# Fitting an antibody to a bacterial DUF2203 protein

The site on this bacterial DUF2203 family protein posed a problem of mixed chemistry. Acidic and basic side chains lay among aromatic rings, so an antibody had to cover greasy surfaces while accommodating charges that are costly to pull out of water.

Target sequence: MNYQHTIHFTLEAANDKLDNIKADIEEMMNLKRKLDQKGFDVYSHSYLGGSGPNGQGAFPEEMEGLINILRRLNDDGVIVKGIDRGLVDFPHLRNNGEEVYLCWKYGEGDINWWHTIPDGFSGRRNISEL

Starting antibody Fv, heavy and light variable domains: VH: QVQLKESGPGLVAPSQSLSITCTVSGFSLTDYSVNWIRQPPGKGLEWLGMIEWSGGTLYNSALKSRLSITKDNSKSQVFLKMNSLQTDDTARYYCARDPSRLDPSLVFDYWGQGTLVTVSA VL: DIQMTQTTSSLSASLGDRVTISCRASHDVGHFLNWYQQKPDGTLKLLIYYIEYLQSGVPSRFSGSGSGTDYSLTISNLEQEDVATYFCQQSLADPATFGGGTKLEIK

In silico complex, binder last:
């Protein structure tokens, strides 16, 4: 099979992981708010696809903290899709073999949503359809 | 420099459809989401829905069956269509930008001036 | 849906006063609470996002506070240009929902 991800979660494993990373997600959102107040563009960092600090000094402490959190989540197989709202996806294999994302947004309790990889948050479906 | 401006029909008969255009400048619709919000006269604000940078849409479930949001990235235009209008759809209709690049935050940092739509026979 | 309530619909104060506008959520919205100003001509702008952060260009006399279900917008040193209606809005859950607004007038 030609899957996009090497780490896949069952629904139960994703919920357990979520409990373990909630503090990281909260701090991720907190650091983003602080950087926005400073007027800093977080997407300028090379980890997020930017060109780096062209002619600037070192990145602020909040930026390095944010990147460290994103790296830890990525290493665990958790895909951060939205920093501001704490939106994360967990790669999952449906019984029919389709690779999808279990989808969670901060404040939603346990995971109740999924979507196909191209559909994103706005195309998410209730877990009853998984 | 970020600007949004709504253009709509003013007066619409009941049971007809509403079409409003939001023209944006100072940012790209390929980078930012745009939201629609309405305000009946003398009343509060109601979020209607949004279109994401990617073209995905999300609607207020109370109105979802009557709403369609589309866009033309090259013309910098977002379109709201609402079907089966009734008199209680009379409101000022606003478009507003979500400041979060890529993923929506449901914060609305820049608003159009709004366009009044009156639904009356 | 999360209901947002502003129990004070209208408020009068004098220039230079300190004014506090309250907002209550039916559900804990955490930091996902924002404030908007609507001028009498109907124009809207973001004042404060995520409880306490001022949008660019907003005077420092505006501040926000709160947690859980209870939130406040404070205007210190009230000025004539602050005549407006103020709305709270939660951004935690879909649909985004707004308070009923508090109209501020100067005596």

All structures and outcomes described here were computed, and none was measured. Each variant was built on the best design so far, called the reference, and compared with it. Numbering runs sequentially along each chain, without an antibody scheme.

## The heavy loops and CDR-L2

Heavy Glu52Trp ranked lower than the starting design. It replaced an acid in CDR-H2 with a bulky aromatic ring, but neither antibody could be placed reliably on the target, so no contacts explained the loss.

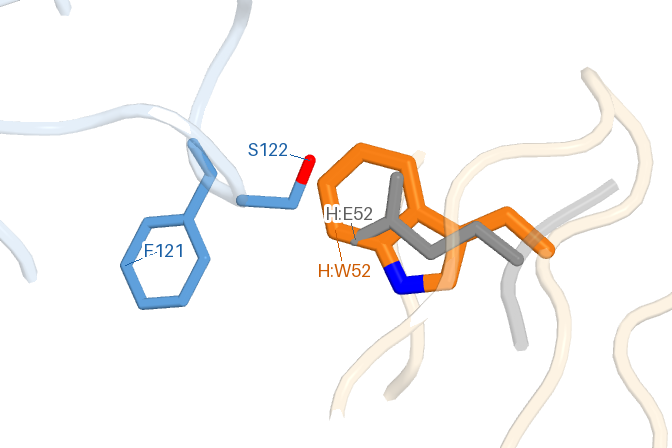
Heavy Glu52Trp is shown with target Phe121 and Ser122, with the old side chain gray, the new one orange and target residues blue. The close-ups each come from a single predicted structure, whose polar contacts are dashed; the discussion ignores those that don't recur across predictions.

Heavy Ser100Asp/light Tyr53Ser was also a predicted loss. The pair added a negative charge to CDR-H3 and removed a ring from CDR-L2. The binding geometry remained uncertain, and neither substitution could be blamed separately.

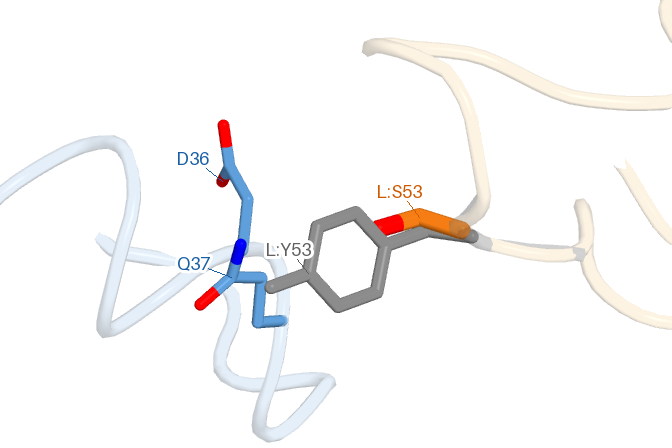
Light Tyr53Ser appears with target Asp36 and Gln37, with the old binder laid onto the new pose.

Light Ile51Thr/Leu54Ile ranked far higher and became the reference. The modelled antibody now had a well-defined position, although light Thr51 made no lasting target contact and light Ile54 only grazed target Gln37. So little contact could not explain the gain. One or both substitutions may have adjusted the shape of CDR-L2, presenting its neighbouring tyrosines more favorably.

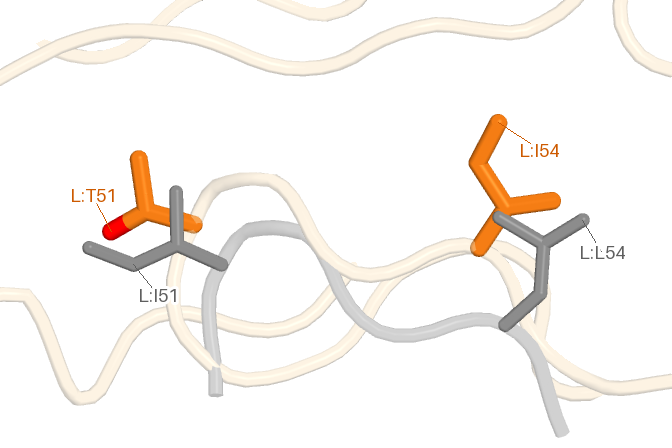
Light Ile51Thr/Leu54Ile is shown with no target residue close enough to draw.

## Around the target's Asp84 loop and Tyr106

Heavy Ser33Gly/Asp103Glu was predicted to be very harmful. In the reference, heavy Ser33 in CDR-H1 had no stable partner, whereas heavy Asp103 in CDR-H3 nestled against target Gly82, Ile83 and Asp84, hydrogen bonding to the backbone of the latter two. The variant lost its defined placement. Glutamate's extra carbon may have disturbed that fit, or glycine may have loosened CDR-H1.

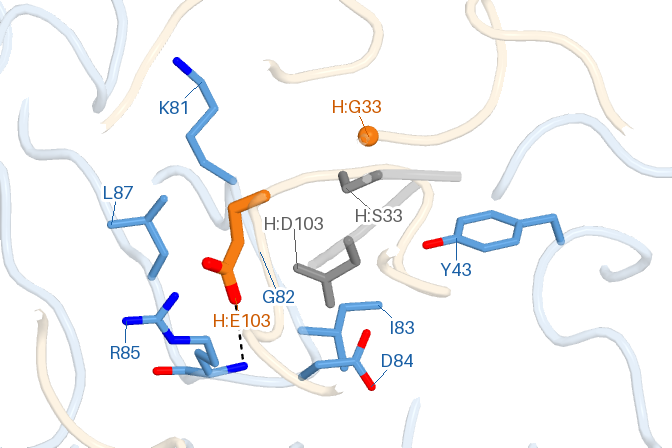
Heavy Ser33Gly/Asp103Glu is drawn with target residues including Gly82, Ile83, Asp84 and Arg85.

Light Phe32Lys, in CDR-L1, ranked far lower. The phenylalanine had rested against target Met29 and Tyr106, and with lysine no convincing complex emerged. A flexible, charged chain was probably a poor replacement for a flat ring on this hydrophobic patch.

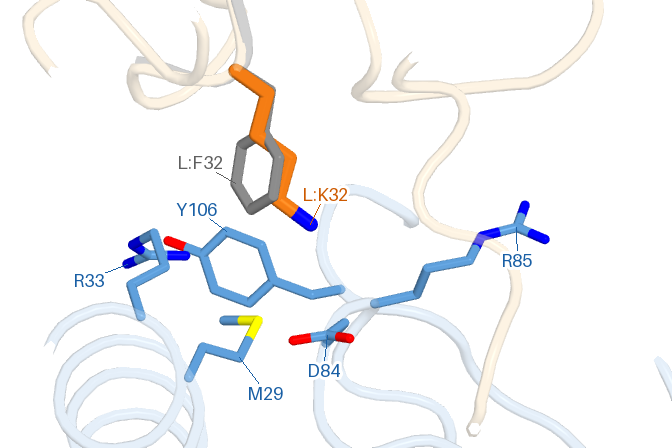
Light Phe32Lys is laid onto the reference pose near target Met29, Arg33 and Tyr106.

Heavy Ser100Asp, this time alone, brought a large predicted loss. The serine had hydrogen bonded to target Asp84, and the variant could not be positioned with confidence. A hydroxyl can donate a hydrogen bond to a carboxylate, whereas a second carboxylate would likely repel it.

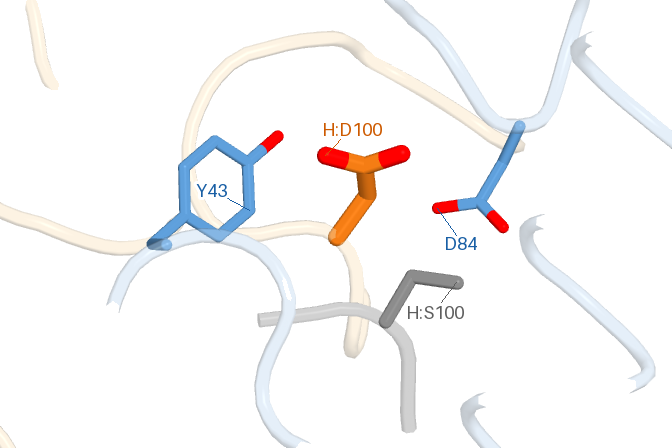
Heavy Ser100Asp is shown with target Tyr43 and Asp84.

## The edge near target Phe121 and Arg85

Heavy Thr57Ala/light Asp94Gly ranked far lower. Heavy Thr57 in CDR-H2 had only brushed target Ser122, as light Asp94 in CDR-L3 had brushed target Lys105 and Phe121. These marginal contacts did not explain why the placement became uncertain, though altered loop flexibility was a possible cause.

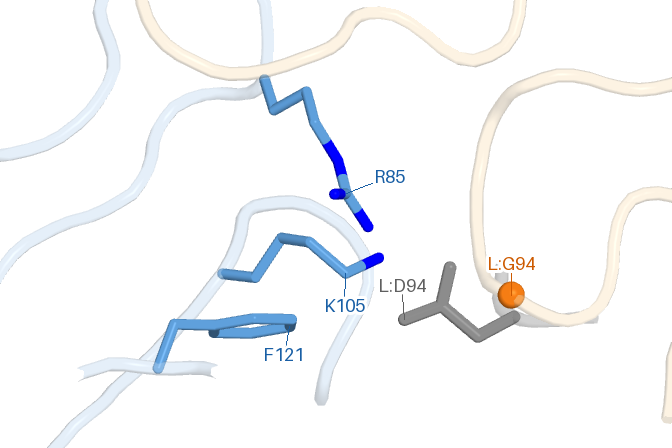
Light Asp94Gly is laid onto the reference pose beside target Arg85, Lys105 and Phe121.

For heavy Ser105Arg/light Asp94Thr, the prediction was again a large loss. Heavy Ser105 had lain at the fringe of target Asp84 and Arg85, and the variant had no dependable binding geometry. The new arginine may have crowded that loop or repelled target Arg85. However, both variants that removed light Asp94 fared badly, so the acid might have mattered more than its faint contacts suggested.

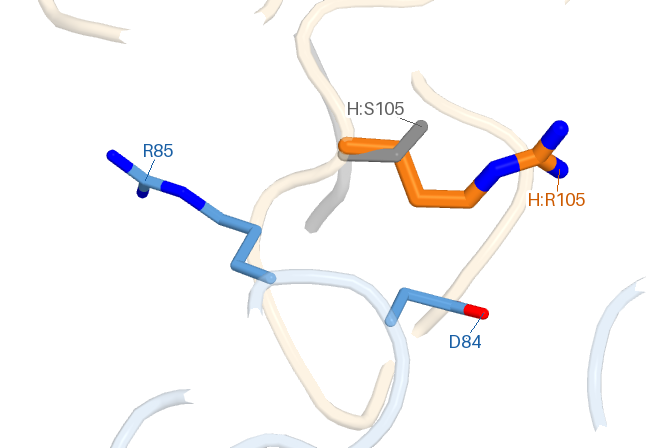
Heavy Ser105Arg is laid onto the reference pose near target Asp84 and Arg85.

## CDR-H3 and CDR-L1 at the target's tyrosines

Heavy Leu102Tyr was predicted to be helpful and was carried forward. Both side chains lay against target Tyr43, but tyrosine offered a broader, aromatic face. Its neighbours also engaged: heavy Arg101 gained packing and a backbone hydrogen bond with target Tyr43, and heavy Ser100 settled against target Asp84. The ring apparently helped seat this whole stretch of CDR-H3.

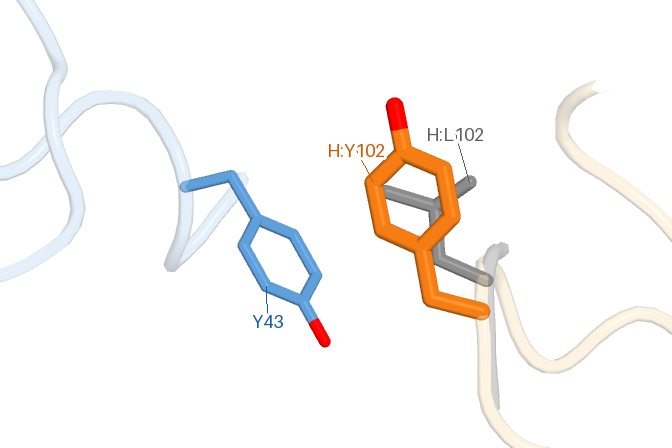
Heavy Leu102Tyr appears beside target Tyr43.

Heavy Pro104Ile/light Gly30Lys ranked higher, and both substitutions joined the reference. Isoleucine leaned on target Arg85 as proline had, while lysine reached target Tyr106 from a position that previously had no steady partner. Heavy Leu58 gained contact with target Ser122, and heavy Asp103 lost its packing against target Arg85. Lysine's hydrocarbon stem can lie along a ring, which may have helped, but neither substitution was tested alone.

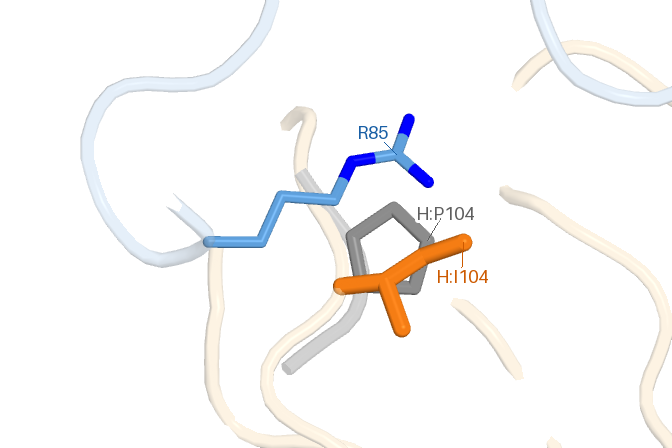
Heavy Pro104Ile is shown with target Arg85.

Heavy Arg101Glu/Asp103Glu was a predicted loss. Heavy Arg101 had formed a salt bridge with target Asp41; glutamate put like charges together there, and the backbone hydrogen bond to target Tyr43 disappeared. Heavy Glu103 kept the hydrogen bonds to the backbone of target Ile83, Asp84 and Arg85, but lacked aspartate's salt bridge to that arginine. Contacts shifted elsewhere too, with light Lys30 leaving target Tyr106 for Gly107 and light Phe32 leaving target Met29.

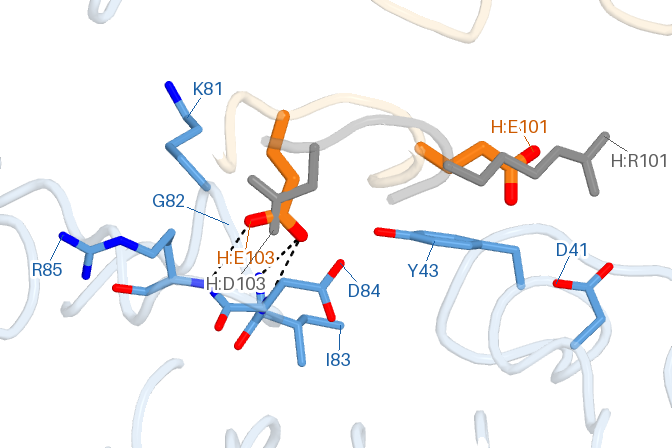
Heavy Arg101Glu/Asp103Glu is drawn with target residues including Asp41, Tyr43, Asp84 and Arg85.

On its own, heavy Arg101Glu also ranked lower. It retained its contacts with target Tyr43 but again faced target Asp41 with a like charge, making the charge reversal the likely cause. Heavy Ile104 moved from target Arg85 to Phe121, and even the unchanged heavy Asp103 lost its salt bridge. The loss of that bridge in the previous variant therefore could not be pinned on heavy Asp103Glu.

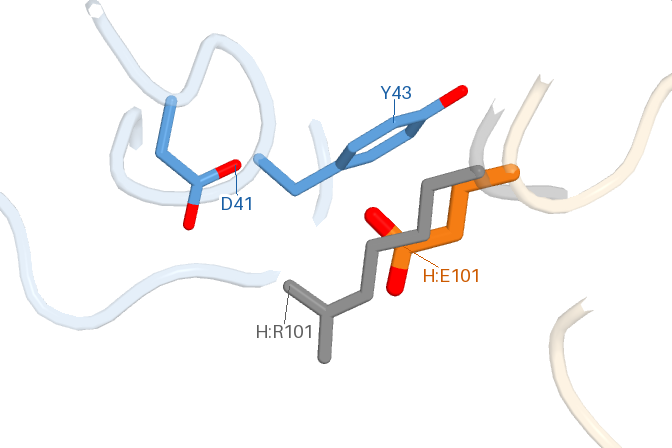
Heavy Arg101Glu appears with target Asp41 and Tyr43.

## The target's helix face and the Asp84 loop

Light Tyr49His/Tyr53Thr was predicted to be harmless, ranking about level with the reference, which stayed in place. Light Tyr49, a framework residue, had hydrogen bonded to target Gln37, whereas histidine made no persistent contact. Light Tyr53 had covered target Arg33 and Gln37; threonine reached only the glutamine but added a hydrogen bond to it, perhaps offsetting the lost one.

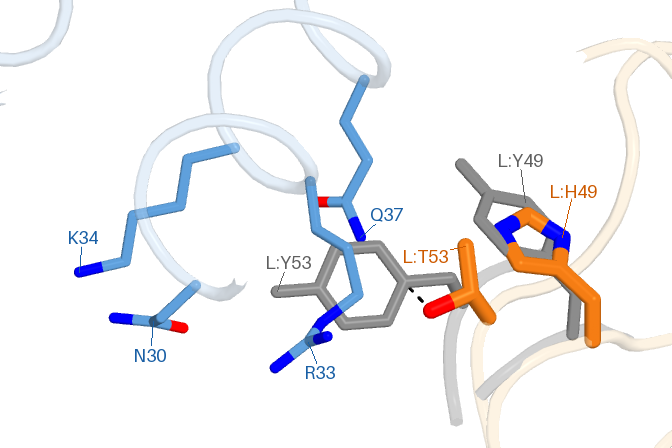
Light Tyr49His/Tyr53Thr is shown with target Asn30, Arg33, Lys34 and Gln37.

Heavy Asp103Phe/light Tyr53Asp ranked far lower, and no reliable complex was modelled. Phenylalanine could supply neither the hydrogen bonds nor the salt bridge that heavy Asp103 had made with the target loop. That was a plausible cause, although replacing the ring over target Arg33 and Gln37 with an acid may have contributed.

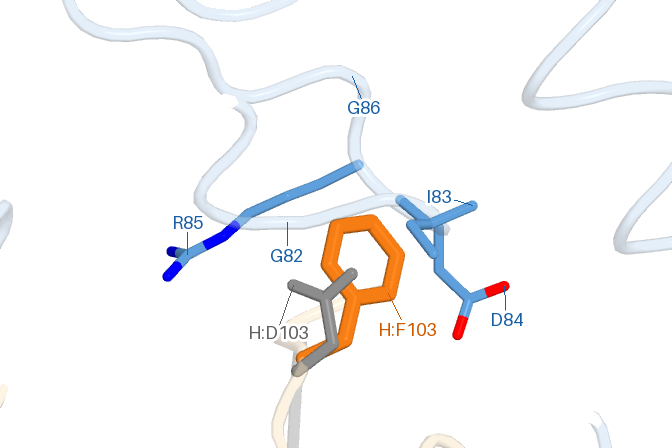
Heavy Asp103Phe is laid onto the reference pose beside target Gly82 through Gly86.

Light Tyr49Ser/Tyr53Phe left the ranking essentially unchanged and was not kept. Serine gave up the hydrogen bond to target Gln37, while phenylalanine preserved the packing against target Arg33 and Gln37. With no replacement bond this time, the result suggested that neither tyrosine hydroxyl was essential.

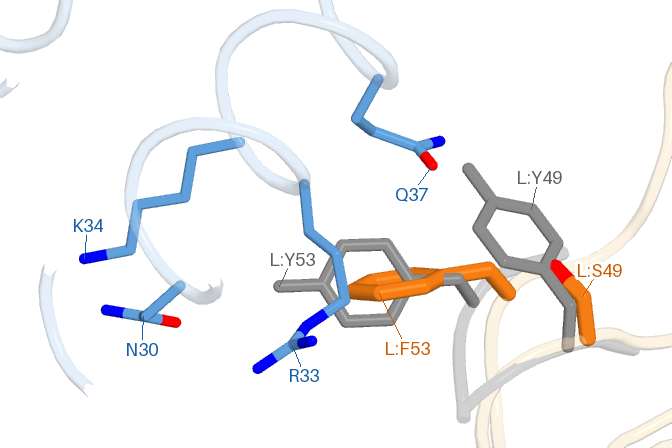
Light Tyr49Ser/Tyr53Phe appears with target Asn30, Arg33, Lys34 and Gln37.

## The whole interface

The best design combined heavy Leu102Tyr/Pro104Ile with light Gly30Lys/Ile51Thr/Leu54Ile. It ranked far higher than the start and had a confidently predicted interface.

Its sequence: VH: QVQLKESGPGLVAPSQSLSITCTVSGFSLTDYSVNWIRQPPGKGLEWLGMIEWSGGTLYNSALKSRLSITKDNSKSQVFLKMNSLQTDDTARYYCARDPSRYDISLVFDYWGQGTLVTVSA VL: DIQMTQTTSSLSASLGDRVTISCRASHDVKHFLNWYQQKPDGTLKLLIYYTEYIQSGVPSRFSGSGSGTDYSLTISNLEQEDVATYFCQQSLADPATFGGGTKLEIK

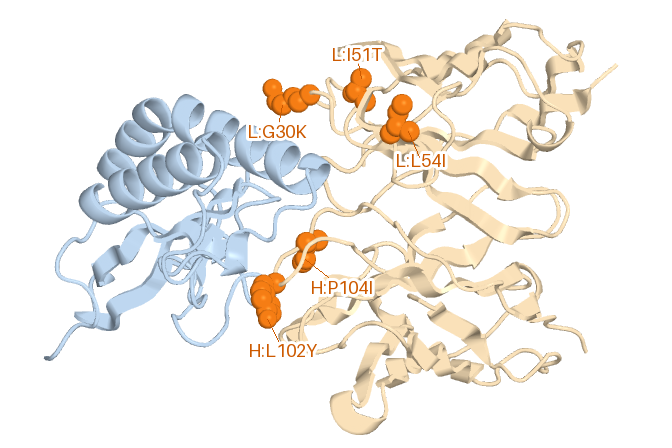
The final complex is shown with the target pale blue, the binder pale orange and side chains that differ from the start as orange spheres.

The predictions favored a CDR-H3 matched closely to its partners: a hydrogen bond donor at heavy 100 for target Asp84, a positive charge at heavy 101 for target Asp41, and an aromatic ring at heavy 102 for target Tyr43. Aspartate at heavy 103 engaged the target backbone and Arg85 despite the nearby target Asp84, though it was only ever replaced in paired substitutions.

On the light chain, they favored phenylalanine at 32 against target Met29 and Tyr106, and the Thr51/Ile54 pair despite its scant contact. Light Lys30 was favored together with heavy Ile104, while light 49 and 53 tolerated the uncharged pairs tried. The clearest things to avoid were acids at heavy 100 or 101, which faced target aspartates, and lysine in place of the ring at light 32.